Changes to a minibinder against a bacterial PemK/MazF family toxin

The target was a type II toxin-antitoxin system toxin of the PemK/MazF family.

Target sequence: MPIPKRGEIWLADLGFAAKTRPVLILNTPFSDSDYALYTVVPHTTSTRNSAFMVTLSVTGLKPGSFNIQGLTAVSPTVFIRKLGKLQPNQMELIEISVKKMAWVPVIFCVIRNSI

Starting binder: SEEEAEEILEEAADFLASAIALEAKVQGLKASEIAELLLETLKEIFGEDIEPYDSDLHREVKKYIEEALNNDGPDDLREALKEIFLDYFRSFAN

The two are predicted to dock like this:
């Protein structure tokens, strides 16, 4: 079975409420000592107003957005088939949005602790 | 220290501004969409006091962004966004 790679989009069975949907693979290559868990970002056609929805036009996908706040770890057993791969500039937008999400609690803490 | 806090907030503002400017460039966002993205980001940091839609705030921010977009080069947009972030960070840091 092909190994999902960073930047690829795979159809995945995410379980009950999340159902089967496209996910973007965020993993960097990991060593034998790491857990075999994949960090993924789900795609949705139900785009909502949010700082952490990244709307991208991707060949082979319905119009929609990657939900950065839905970032999760999954077992490799959930992957059904490869759908495609993001272009480098699209992947950069995803990566920047993840970093943006990580900055929020830092800013909040600094402002709350400015004594 | 206050100096250390200011340096962190400056770095955060610079990053957030650069991130939104890049998305605007790659996605071809117009001023209204850039303002929404900026204000949604501020709402995540500061909460319900910020209304990204149908507000005097959105109109003011959009107008400021439109002025920056009318200038040449992406550095003007990035600097405008950074100034907005810094203004908010300073107003909420008591």
């Amino acid at each position: 079975m092909p190994i999902p790679k960073r930047g690829e989009i795979w159809l995945a069975d995410l379980g009950f409420a999340a159902k089967t949907r496209p996910v973007l693979i965020l993993n960097t290559p990991f060593s034998d000592s790491d857990y075999a868990l994949y960090t993924v970002v789900p795609h949705t056609t139900s785009t909502r107003n949010s700082a952490f929805m990244v709307t991208l036009s991707v060949t082979g996908l319905k119009p929609g957005s990657f939900n950065i706040q839905g970032l999760t770890a999954v077992s490799p057993t959930v992957f059904i088939r490869k759908l495609g791969k993001l272009q480098p500039n699209q992947m950069e937008l995803i990566e920047i949005s993840v970093k943006k999400m990580a900055w929020v609690p830092v800013i909040f803490c600094v402002i709350r602790n400015s004594i | 220290s206050e100096e250390e806090a200011e340096e962190i907030l400056e770095e955060a503002a610079d990053f957030l501004a650069s991130a939104i400017a890049l998305e605007a460039k790659v996605q071809g966002l117009k001023a209204s969409e850039i303002a929404e993205l900026l204000l949604e980001t501020l709402k995540e940091i500061f909460g319900e006091d910020i209304e990204p839609y149908d507000s005097d705030l959105h109109r003011e921010v959009k107008k400021y962004i439109e002025e920056a977009l009318n200038n040449d080069g992406p550095d003007d947009l990035r600097e405008a966004l950074k100034e907005i972030f810094l203004d908010y960070f300073r107003s909420f840091a008591n």

Every structure and binding outcome described here was predicted by computation, and none was measured.

1. The first mutant changed binder Glu44 to Ser in helix 2, where the glutamate lay against target Phe52 and Val104. The change was predicted to boost binding. Serine kept only Phe52, while binder Phe89 gained a contact with target Ile111. A small, neutral side chain probably suited this hydrophobic spot better than a carboxylate. The mutant became the template, the leading design on which further changes were made and judged.

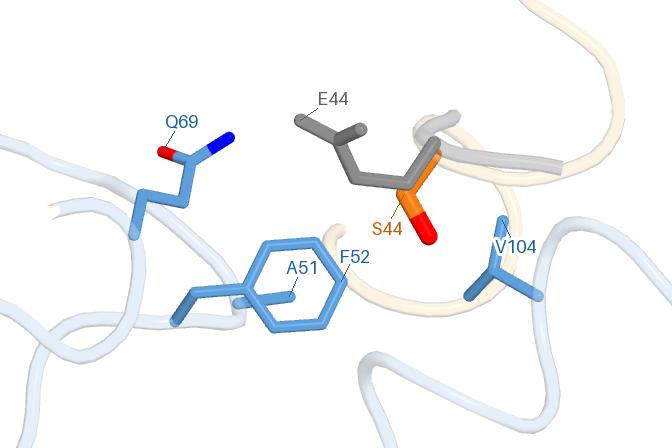
Glu44 to Ser near target Phe52 and Val104, with the old side chain gray, the new one orange and target residues blue. Throughout, dashed lines are the polar contacts of just the one model drawn; the text goes by what most predictions agree on, which may be fewer bonds.

2. Binder Phe15 was changed to Thr and Tyr88 to Gln. Phe15, in helix 1, covered target Ile96, Lys99, Lys100 and Trp103, whereas Tyr88, in helix 4, had no lasting hold on the target. This mutant came out behind in the prediction and was dropped. Threonine retained Lys99 and hydrogen-bonded to Trp103 but no longer reached Ile96 or Lys100, and Gln88 stayed clear of the interface. Losing the ring's broad nonpolar surface was the likelier cause, although the changes were not separated.

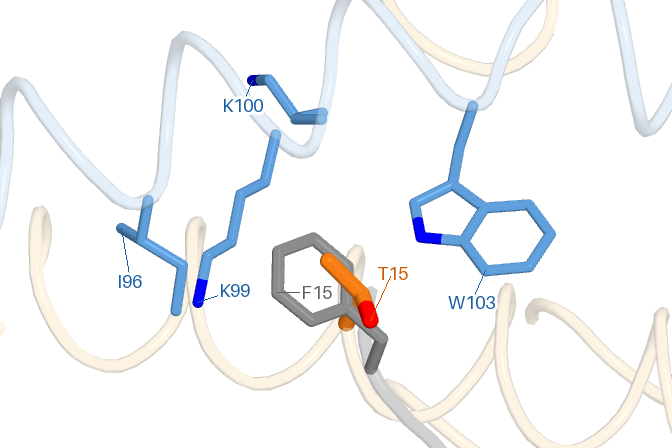
Phe15 to Thr, with target Ile96, Lys99, Lys100 and Trp103.

3. This mutant combined Glu23 to Met with Ser44 to Ile. Binder Glu23, in helix 1, rested on target Leu93, and Ser44 on target Phe52. It ranked far worse, and the template was kept. The binder could not be placed reliably, so there were no new contacts to read. A branched isoleucine may have crowded Phe52, but the methionine could equally have been responsible.

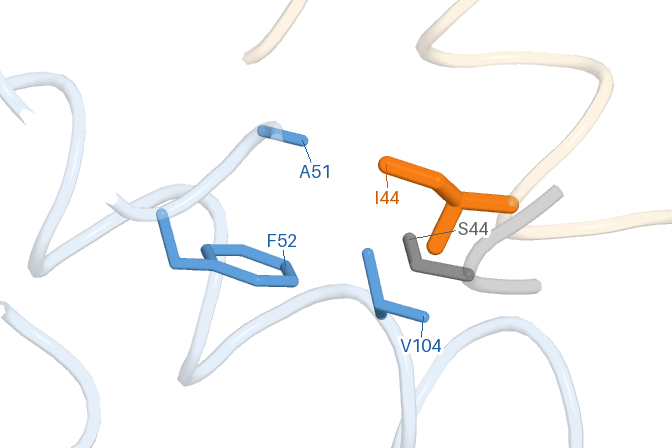
Ser44 to Ile, with target Ala51, Phe52 and Val104.

4. In binder helix 1, Leu16 became Glu and Gln27 became Leu. Leu16 had touched target Lys100, while Gln27 had hydrogen-bonded to the backbone of target Thr55 and leaned on Leu93. The pair was predicted to diminish binding sharply, gave no trustworthy complex and was discarded. Glutamate might seem a natural partner for lysine, but here it may have buried a charge against the lysine's hydrocarbon stem. Leucine also could not make the side-chain hydrogen bond of Gln27.

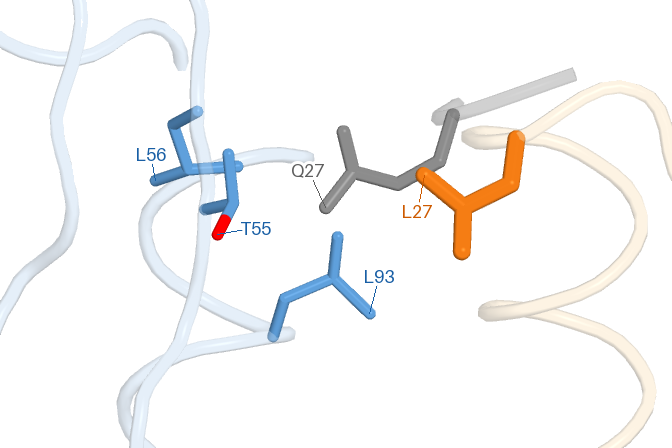
Gln27 to Leu, with target Thr55, Leu56 and Leu93.

5. The changes were Ala12 to Gly in helix 1 and Phe92 to Tyr in helix 4. Binder Ala12 sat against target Trp103 and Ile107, and Phe92 only grazed target Ile111. The mutant was predicted to bind better and became the template. Gly12 made only faint contact with the alanine's partners, Tyr92 brushed Ile111 and Ile115, and binder Leu16 now reached Ile107. Glycine usually costs helix stability, but removing the methyl group may have let the helix settle closer. Neither change could be credited alone.

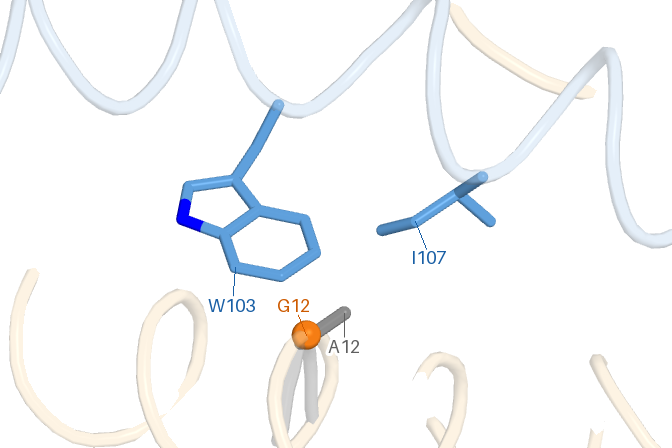
Ala12 to Gly, with target Trp103 and Ile107.

6. Binder Phe15, which spanned target Ile96, Lys99, Lys100 and Trp103, was changed to Trp. Predicted binding fell steeply, so phenylalanine stayed. Tryptophan held Ile96, Lys99 and Trp103 but lost Lys100, which binder Ala19 now touched. That modest shift did not fully explain so large a drop. With the smaller threonine also behind, the site seemed to favor the size and shape of a phenyl ring.

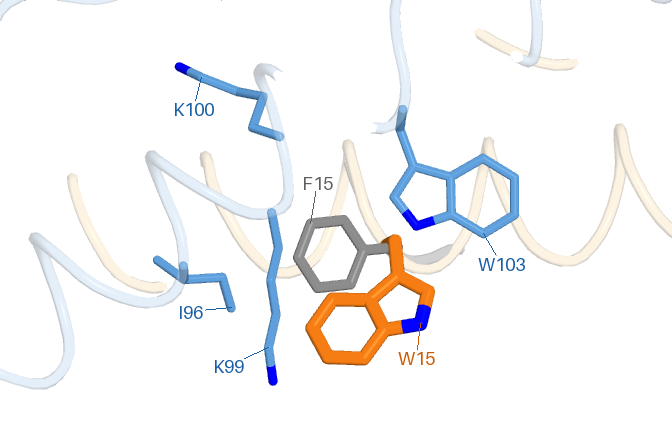
Phe15 to Trp, with target Ile96, Lys99, Lys100 and Trp103.

7. Ile45 to Trp was paired with Ala93 to Val. Binder Ile45, in helix 2, nestled against target Val104 and Ile107, and Ala93, in helix 4, skimmed target Ile111, Ser114 and Ile115. The mutant came out far behind in the prediction and was set aside. Its position on the target was uncertain. The indole was plausibly too large for the space isoleucine had filled, though valine, a poorer helix former than alanine, may have contributed.

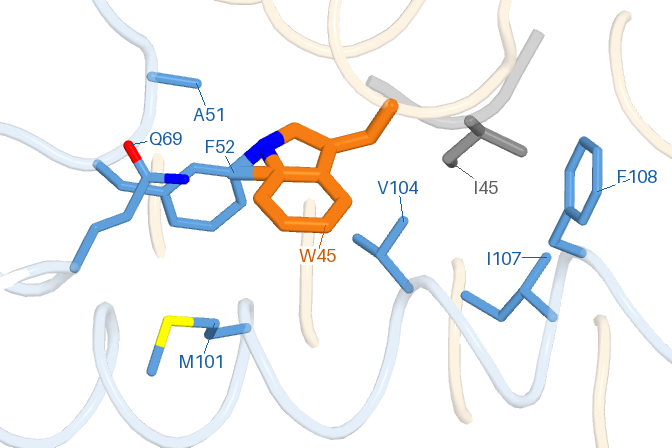
Ile45 to Trp, with surrounding target residues including Phe52, Val104, Ile107 and Phe108.

8. Binder Ser44, beside target Phe52, was returned to Glu, and Tyr53, a loop residue touching target Asn49, was changed to Asp. This combination ranked worse and was not kept. Glu44 regained Val104, Asp53 fell away from the target, and binder Glu40 picked up Asn49. The result agreed with the first mutant in suggesting that glutamate's extra contact was of little value. Losing the tyrosine ring may have added to the cost.

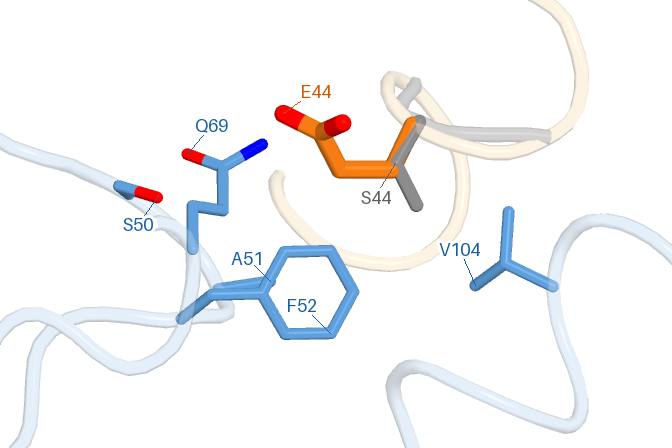
Ser44 to Glu, with target Ser50, Ala51, Phe52, Gln69 and Val104.

9. Two leucines in binder helix 1 were changed, Leu16 to Asn and Leu22 to Val. The former contacted target Lys100 and Ile107, and the latter target Glu92, Leu93 and Ile96. The mutant was predicted to bind much worse, leaving the template in place. No dependable binding arrangement emerged. Both replacements offered less nonpolar surface and favored helices less, so either could have undermined this face of the binder.

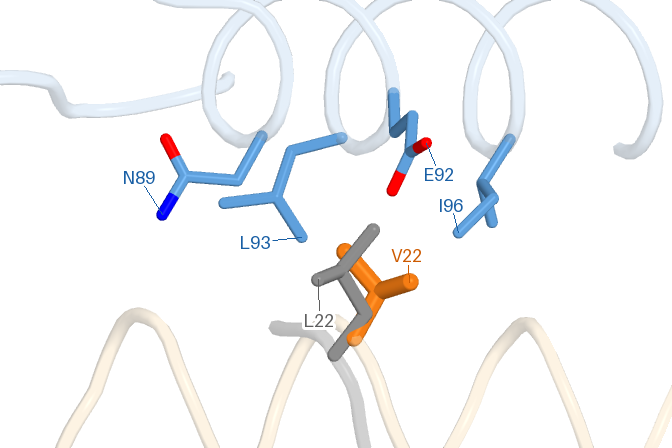
Leu22 to Val, with target Asn89, Glu92, Leu93 and Ile96.

10. Further changes in helix 1 were Ala19 to Arg and Glu23 to Ala. Binder Ala19 faced target Ile96, and Glu23 lay along target Leu93. A large loss of binding was predicted, and neither change was retained. The modelled complex was too uncertain to interpret. Arginine may have been too bulky and too positive so near target Lys99 and Lys100. This was also the second poor mutant lacking Glu23, so that glutamate may have mattered too.

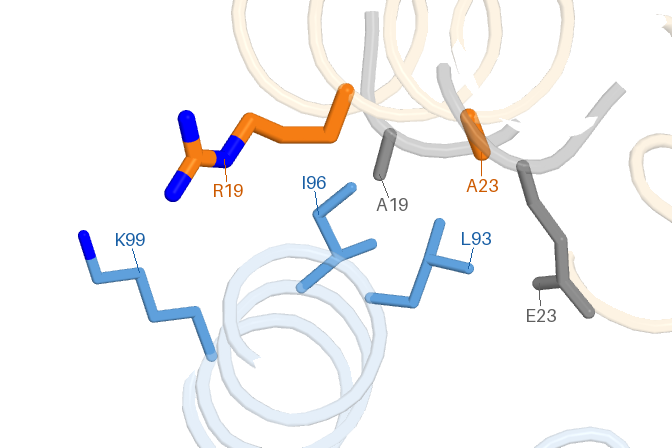
Ala19 to Arg and Glu23 to Ala, with target Leu93, Ile96 and Lys99.

11. Binder Leu16 was changed to Met and Gln27 to Thr. Leu16 met target Lys100 and Ile107, while Gln27 touched Leu93 and bonded to the Thr55 backbone. The mutant came out ahead in the prediction and took over as the template. Met16 kept the leucine's partners and added Trp103 and Val104, whereas Thr27 gave up the hydrogen bond and only brushed Thr55, Leu56 and Leu93. Binder Glu36 and Glu40 engaged target Asn49 as Tyr53 let go. A flexible, nonpolar chain at position 16 was the likelier source of the gain, consistent with the poor showing of the Glu and Asn mutants, though it was never tested alone.

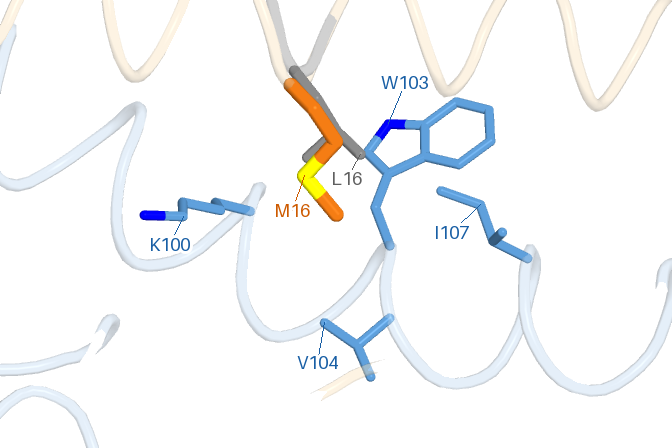
Leu16 to Met, with target Lys100, Trp103, Val104 and Ile107.

12. This mutant carried Glu11 to Ile in helix 1 and Phe89 to Tyr in helix 4. Binder Glu11 lay on target Trp103, and Phe89 on target Ile107 and Ile111. It ranked far below the template and was dropped, with no well-defined complex predicted. The added hydroxyl may have been stranded among the isoleucines without a hydrogen-bond partner, or the branched Ile11 may have fitted poorly beside Trp103.

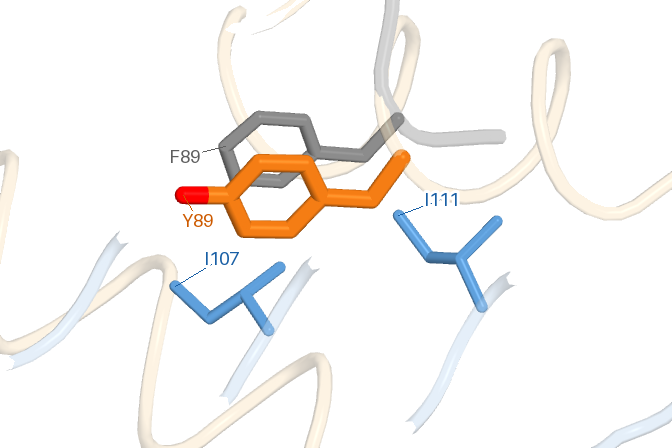
Phe89 to Tyr, with target Ile107 and Ile111.

13. In binder helix 2, Thr41 became Val and Ile45 became Phe. Thr41 had both touched and hydrogen-bonded to target Lys100, and Ile45 had contacted Val104 and Ile107. These changes were predicted to diminish binding greatly and were not carried forward. The binder found no convincing position. Valine resembles threonine in shape but lacks the hydroxyl for that bond, and phenylalanine, like the earlier tryptophan, may have overfilled position 45.

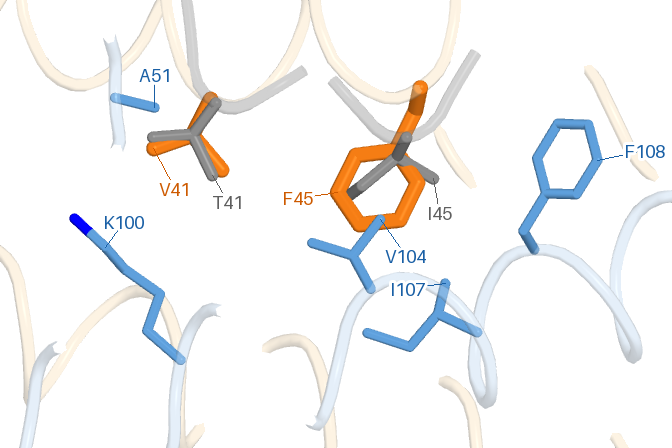
Thr41 to Val and Ile45 to Phe, with target Ala51, Lys100, Val104, Ile107 and Phe108.

14. Binder Ile8 and Glu40 were each changed to Gln. Ile8, early in helix 1, contacted target Val110, and Glu40, in helix 2, contacted target Asn49 and Ala51. The prediction put this mutant far behind, and the template stood. No reliable interface was available to inspect. Trading a hydrophobic partner of Val110 for a polar amide seemed more disruptive than neutralizing Glu40, but that remained an inference.

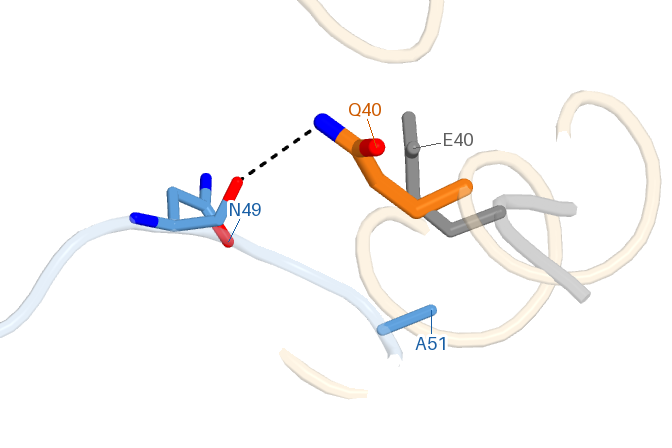
Glu40 to Gln, with target Asn49 and Ala51.

15. Ser18 to Met was combined with Glu40 to Leu. Binder Ser18, in helix 1, hardly reached target Ile96, and Glu40 lay beside target Asn49 and Ala51. The mutant was predicted to bind better and was adopted as the template. Met18 settled onto Ile96 and Leu40 onto Ser50 and Ala51, while binder Ala19 lost Ile96 and Glu36 lost its bond to Asn49. Fuller nonpolar cover of Ile96 was a plausible benefit, although the pairing left each change's share unknown.

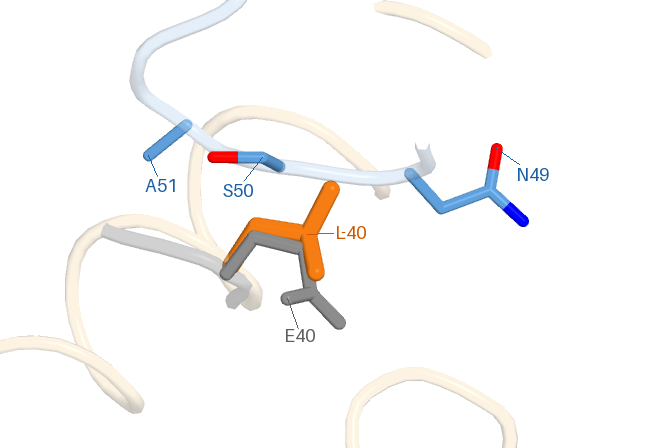
Glu40 to Leu, with target Asn49, Ser50 and Ala51.

16. Binder Leu40, resting on target Ser50 and Ala51, was returned to Glu, and Lys63, in helix 3 and out of regular contact with the target, was changed to Ser. Predicted binding was essentially unchanged, and the template was retained. Glu40 touched the same residues as leucine, and Ser63 stayed off the interface. Elsewhere, binder Leu9 gained target Ile107, Met16 lost Lys100 and Ile107, and Tyr53 lost a hydrogen bond to Asn49. Position 40 thus appeared tolerant, which pointed to Met18 as the likelier source of the previous gain.

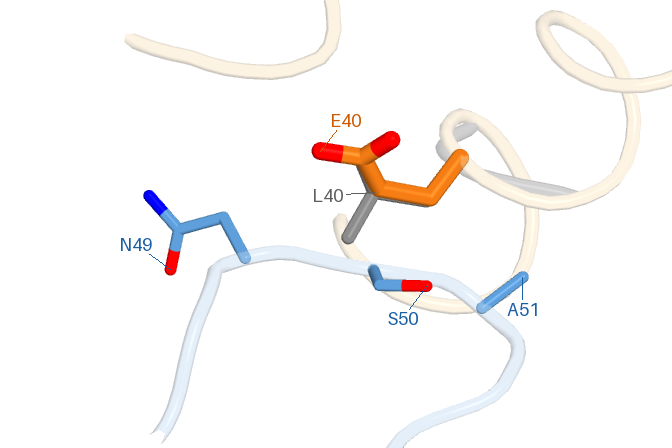
Leu40 to Glu, with target Asn49, Ser50 and Ala51.

The best design was mutant 15, which had a confidently modelled interface and was predicted to bind far better than the start. It carried Ala12 to Gly, Leu16 to Met, Ser18 to Met, Gln27 to Thr, Glu40 to Leu, Glu44 to Ser and Phe92 to Tyr.

Final binder: SEEEAEEILEEGADFMAMAIALEAKVTGLKASEIAELLLLTLKSIFGEDIEPYDSDLHREVKKYIEEALNNDGPDDLREALKEIFLDYFRSYAN

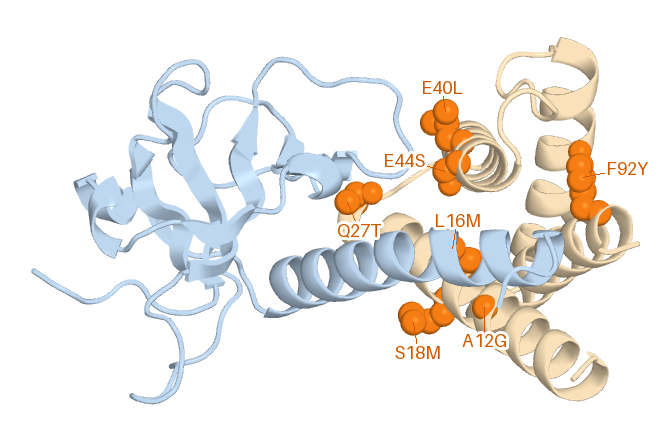
The whole final complex, with the target pale blue, the binder pale orange and side chains that differ from the start as orange spheres.

The predictions favored close-fitting, mostly nonpolar cover of the target's helical surface from Leu93 to Ile111. Binder helix 1 supplied much of it: Phe15 across Ile96, Lys99, Lys100 and Trp103, Met16 reaching from Lys100 to Ile107, and Met18, Leu22 and Val26 toward Ile96 and Leu93. At the other end, binder Ile8, Leu9, Ile45, Phe46 and Phe89 covered target Val104, Ile107, Val110 and Ile111. Small residues suited binder positions 12, 19 and 44, while position 40 accepted leucine or glutamate. The final model's hydrogen bonds ran from binder Thr41 to target Lys100 and from binder Tyr53 to target Asn49. The bond to the Thr55 backbone proved dispensable.

The clearest predicted liabilities were tryptophan at binder position 15 and glutamate at 44. Paired changes, with less certain attribution, also argued against polar residues at 8, 15 and 16, aromatic rings at 45, arginine at 19, tyrosine at 89, and replacing Leu22, Glu23 or Thr41.